# Mutating a minibinder against a cyanobacterial endonuclease

An isoleucine sits in the middle of this binding site, on a helix that also carries a glutamate, a histidine and a lysine. The target is an endonuclease, or possibly one domain of it, from the Cyanobacteriota/Melainabacteria group, and the binder is a 68-residue helical miniprotein. All structures and binding outcomes here are computed predictions, not measurements.

Target sequence: MNKKKYYTYLLLTDRNTYYCGYTDDIEHRYIKHISGTGAKYTRANKPLNIAYLAEFKTKSEAMKEECRIKKLTRKEKDELVKGFTNVRLRRLIKNILLEVQELKCA

Starting binder: QQAEQDYIIAALMFRYIRRRLRKKGKKAKKEYAKYKKLFAEAIKGKKKSKKEMKKIKKKAKKLFDKVQ

The isoleucine is target I31. The binder's first and third helices lie against its helix, and the first also reaches target E99 to K104. Each design mutates the parent, meaning the best binder so far, and is compared with it.

## I9Y and L12W

In the binder's first helix, I9 rests on target I34 and S35, and L12 on target I31, E99, V100 and L103. The I9Y/L12W variant shows greatly reduced predicted binding. Y9 hydrogen-bonds to target H28 and W12 to target E27, but the pose shifts and binder A11, M13 and Y16 lose contacts. The rings may be too bulky for the original fit.

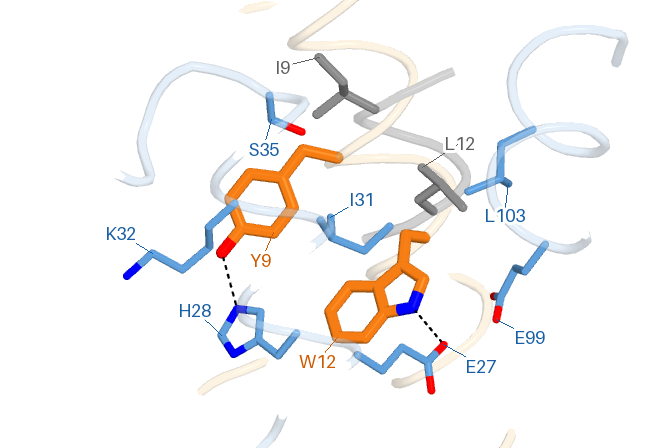
L12W and I9Y near target E27, H28, I31 and L103, with old side chains gray, new ones orange and target residues blue. Dashes in these pictures mark polar contacts in a single prediction; a bond that most other predictions lack is treated as absent in the text.

## R20I and F64Y

Binder R20 forms salt bridges with target D25 and E27, while F64, in the third helix, lies against target H28 and I31. With R20I and F64Y, the binder is predicted to bind much more loosely. Y64 keeps similar contacts, but I20 has no steady partner. Lost charge pairing is a plausible cause, though the tyrosine may contribute.

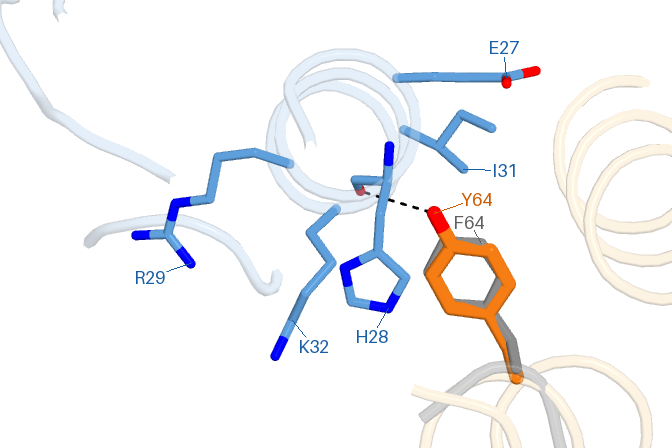
F64Y beside target H28, I31 and K32.

## K61M and F64M

Binder K61 touches target T37, and F64 has a backbone hydrogen bond with target H28 besides its packing. K61M and F64M raise predicted binding, and this design becomes the parent. M61 retains target T37, while M64 sits against target H28, I31 and K32. Binder D65 gains a hydrogen bond to target H28 and a salt bridge to K32, and binder Y16 reaches target I31. Flexible methionines may let the helix settle better, though neither is tested alone.

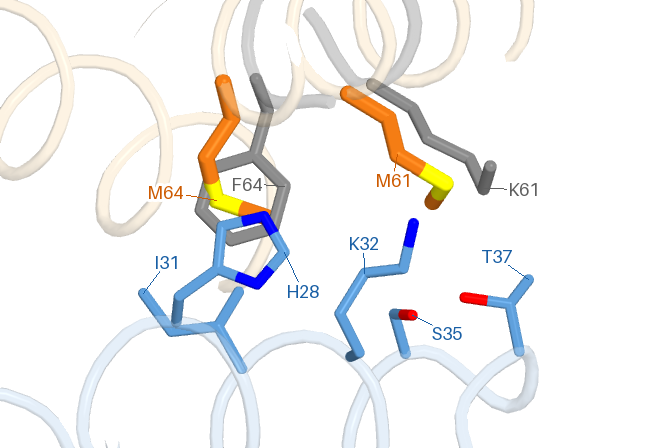
F64M and K61M with target H28, I31, K32 and T37.

## R15K and Y16F

Binder R15 pairs with target E99 and E102, and Y16 hydrogen-bonds to target D25. The complex bearing R15K and Y16F is likely looser than the parent's. K15 only grazes target L103, and F16 keeps most of its packing but loses target D25. Lysine's shorter reach and the missing hydroxyl could each matter.

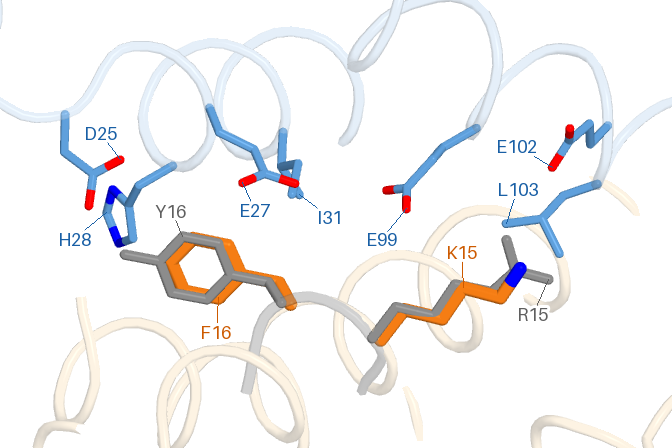
Y16F and R15K near target D25, E27, E99 and E102.

## Y35L and G45S

Neither Y35, in the binder's second helix, nor G45, in a binder loop, steadily touches the target. Y35L and G45S make essentially no difference to predicted complex formation, and the parent stays. The new residues also remain off the interface, which probably explains the tolerance.

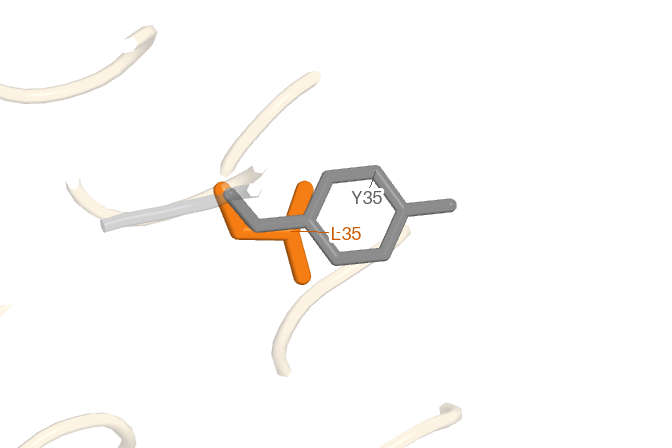
Y35L, with no target residue close enough to draw.

## Y16F and Q68E

In the parent, Y16 hydrogen-bonds to target D25, and the terminal Q68 to target D24. The Y16F/Q68E variant shows sharply reduced predicted binding. Those bonds disappear, and E68 puts a negative charge near target D24. Repulsion may compound the loss of the hydroxyl.

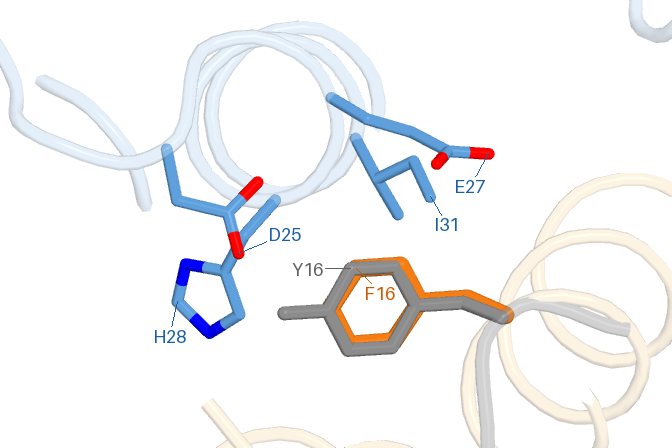
Y16F with target D25, E27, H28 and I31.

## K57R and M61F

Binder K57 brushes target S35, and M61 contacts target T37. Once K57R and M61F are introduced, the binder is expected to bind more loosely. R57 remains peripheral, F61 moves onto target K32 and S35, and binder M13 loses target I31. A rigid ring may disturb the neighboring packing.

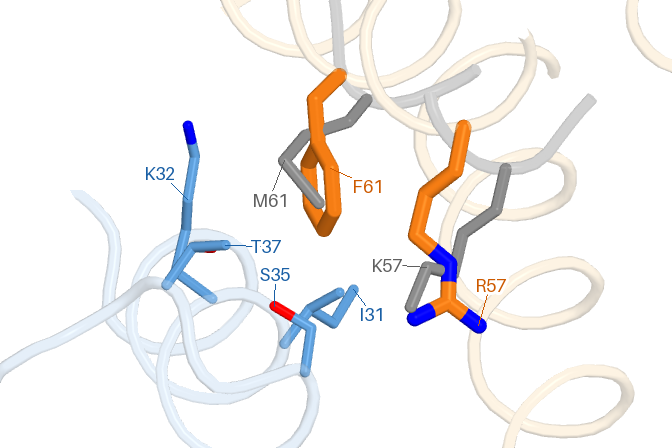
M61F and K57R near target K32, S35 and T37.

## M61F and Q68N

Here M61, on target T37, is mutated along with Q68, which hydrogen-bonds to target D24. Predicted binding with M61F and Q68N falls far below the parent's. F61 touches target K32 and T37, while N68 retains target H28 but loses the hydrogen bond. Asparagine may be too short, and phenylalanine again may suit the site poorly.

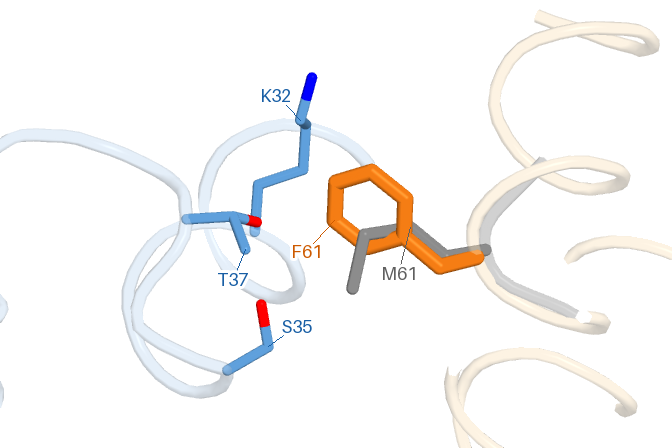
M61F beside target K32, S35 and T37.

## R19M and K57I

Binder R19 bridges target E27 and E99, whereas K57 hardly reaches target S35. The complex with R19M and K57I is likely looser than the parent's. Neither replacement makes steady contact, and binder R15 loses target E102 and L103, while Q68 loses its bond to target D24. In this pose, R19 may help hold the surrounding polar contacts together.

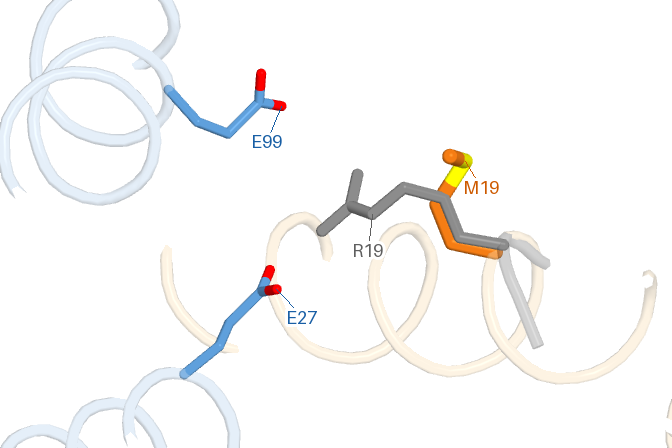
R19M near target E27 and E99.

## M13K and D65L

Binder M13 rests on target I31, and D65 engages target H28 and K32. The predicted consequence of M13K and D65L is a large loss of binding. No reliable pose emerges, so the new contacts are unknown. Placing a charge beside isoleucine and removing a lysine's acidic partner could both be costly.

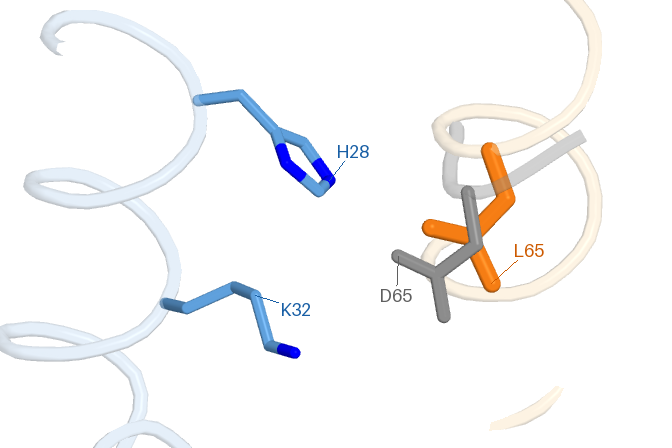
D65L with target H28 and K32.

## I8M and R15K

Binder I8 lies against target L103 and K104, near R15's salt bridges to target E99 and E102. The I8M/R15K variant shows reduced predicted binding. M8 preserves its contacts, but K15 again forms no salt bridge. This suggests that positive charge alone cannot replace arginine's long, branched side chain, although I8M may share the cost.

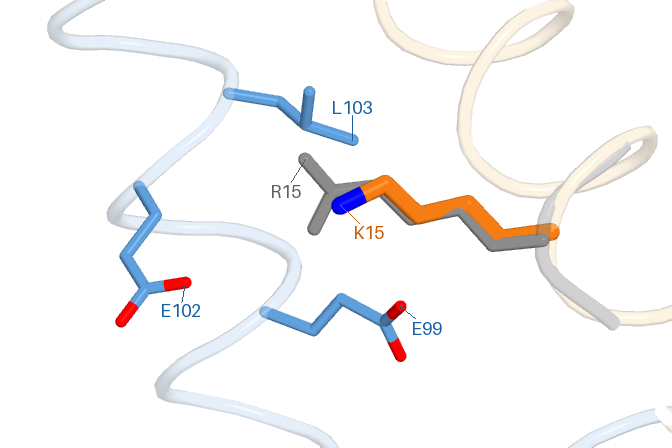
R15K near target E99, E102 and L103.

## L12K and R19G

Binder L12 nestles among target I31, V100 and L103, and R19 pairs with target E27 and E99. With L12K and R19G, the binder is predicted to bind about as before, so the parent stays. The pose shifts: K12 lies along target I31 and I34 and hydrogen-bonds to the backbone of target I96, L97 and L98. G19 has no steady contact, and binder I8 loses its partners. The new arrangement may offset those losses.

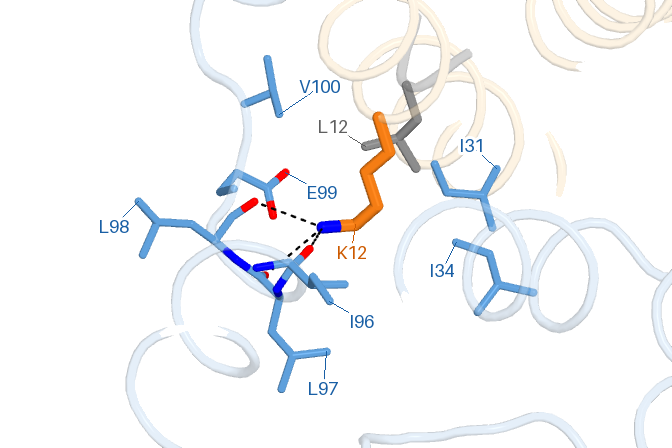
L12K with target I31, I34, I96, L97 and L98.

## I9L and R15Y

In the parent, I9 touches target S35, and R15 pairs with target E99 and E102. I9L and R15Y send predicted binding steeply down. L9 contacts target I34 and S35, but Y15 only skims target E27 and E99. Binder M61 and Q68 also lose contacts. A neutral ring probably cannot satisfy this acidic patch.

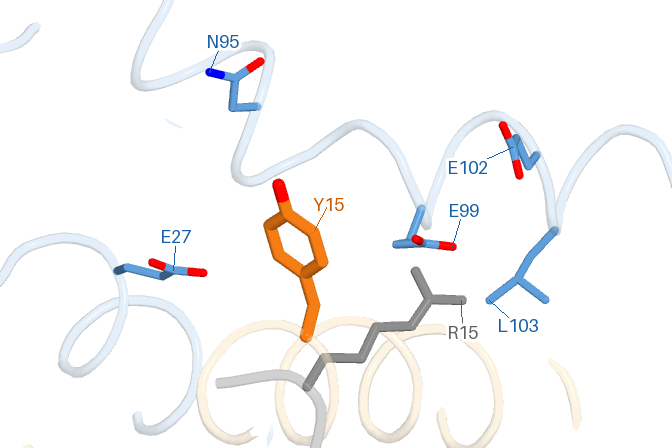
R15Y near target E27, E99, E102 and L103.

## Q5H and A28I

Binder Q5 just grazes target I34, and binder A28, in the second helix, has no steady target contact. The complex bearing Q5H and A28I is likely tighter, and this design becomes the parent. H5 hydrogen-bonds to the backbone of target I34 and rests on S35, while binder I9 regains target I34. Histidine may secure this edge, though I28, still off the interface, could help through the binder's fold.

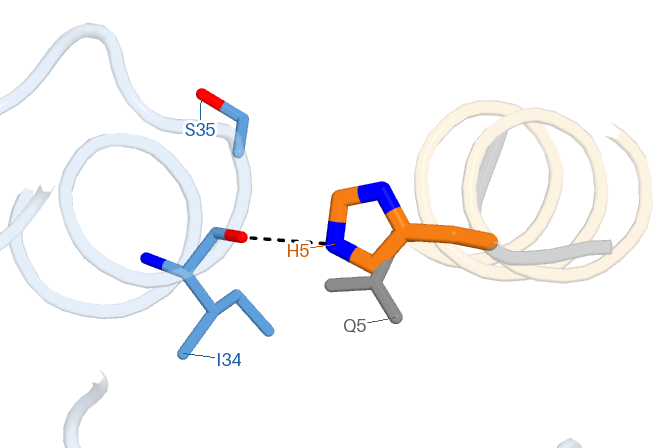
Q5H beside target I34 and S35.

## R22K and K30R

Binder R22 and K30, in the first and second helices, have no steady target partners. R22K and K30R leave predicted complex formation about the same, and the parent is kept. Both stay off the interface and conserve charge, so little effect is unsurprising, although binder H5 slips off target S35.

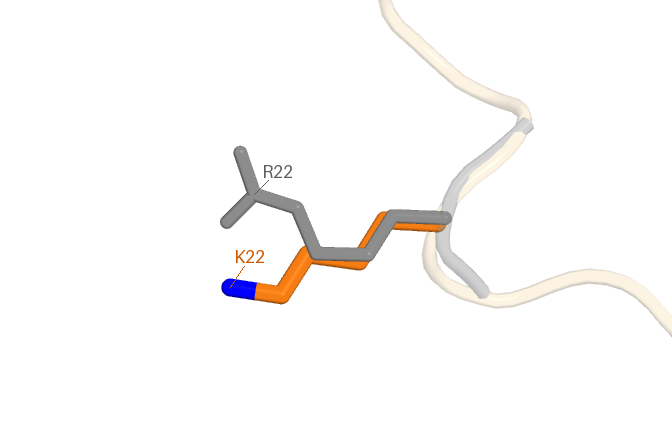
R22K, with no target residue near enough to show.

## H5V and R20Y

Binder H5 hydrogen-bonds to the backbone of target I34, and R20 pairs with target E27. The H5V/R20Y variant shows reduced predicted binding. Neither V5 nor Y20 keeps a steady contact. Valine's side chain cannot hydrogen-bond and tyrosine lacks the charge, so either could be responsible.

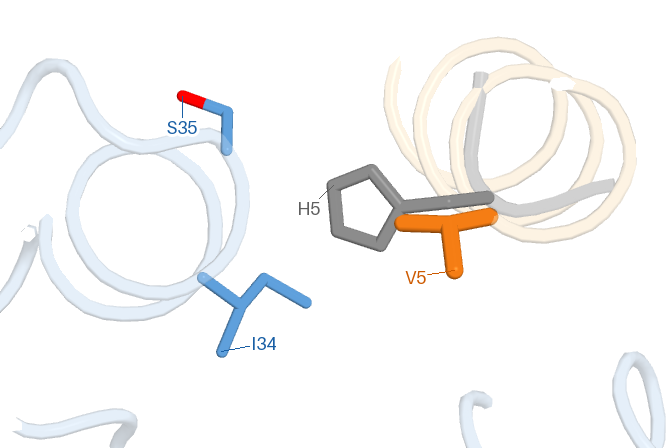
H5V near target I34 and S35.

## Q1N and A11E

Binder Q1 has no steady contact, and A11 touches target L103. With Q1N and A11E, the binder is expected to bind much as before, and the parent stands. N1 stays clear, and E11 still contacts target L103, perhaps with its charged tip in solvent. Binder H5 again loses target S35.

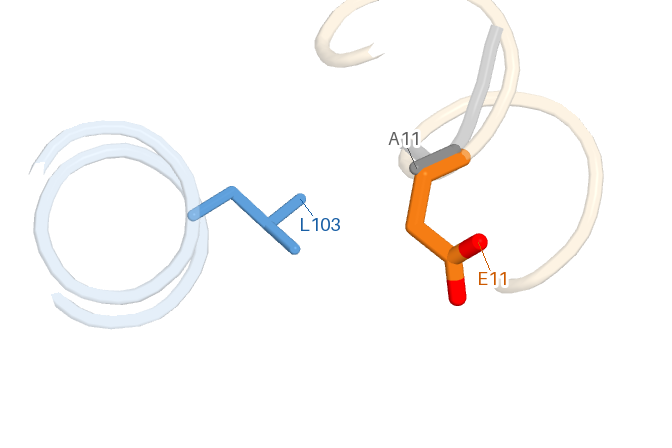
A11E beside target L103.

## What the target wants

The best design carries Q5H, A28I, K61M and F64M. It is predicted to bind far better than the starting binder, with a confidently modelled interface.

Final binder: QQAEHDYIIAALMFRYIRRRLRKKGKKIKKEYAKYKKLFAEAIKGKKKSKKEMKKIKKKAMKLMDKVQ

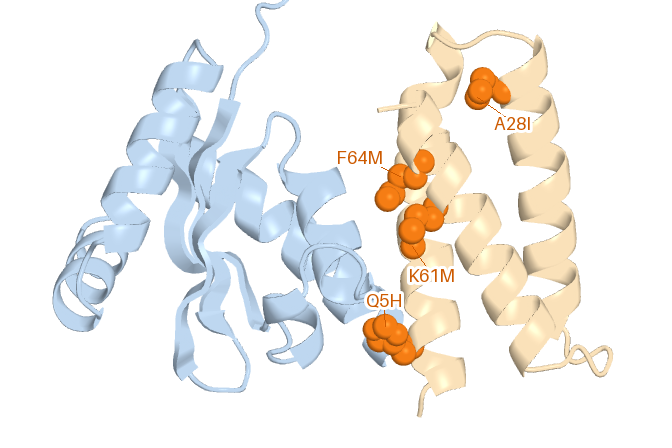
The final complex, with the target pale blue, the binder pale orange and side chains that differ from the start as orange spheres.

The predictions favor aliphatic side chains at binder positions 8, 9, 12 and 13, covering target I31, I34, V100 and L103, with methionines at 61 and 64 around target K32. Lysine at 12 is tolerated alongside R19G, in a shifted pose.

Around that core, they favor arginines at binder 15, 19 and 20 facing target E27, E99 and E102. Binder H5, Y16 and Q68 supply hydrogen bonds to target I34, D25 and D24, respectively, and binder D65 complements target H28 and K32.

Designs fare worse with aromatic rings at binder 9, 12 or 61, replacements for R15 or R20, a missing hydroxyl at 16, an acid at 68, or M13K combined with D65L. Because every mutation comes with a partner, these preferences for individual positions remain inferences.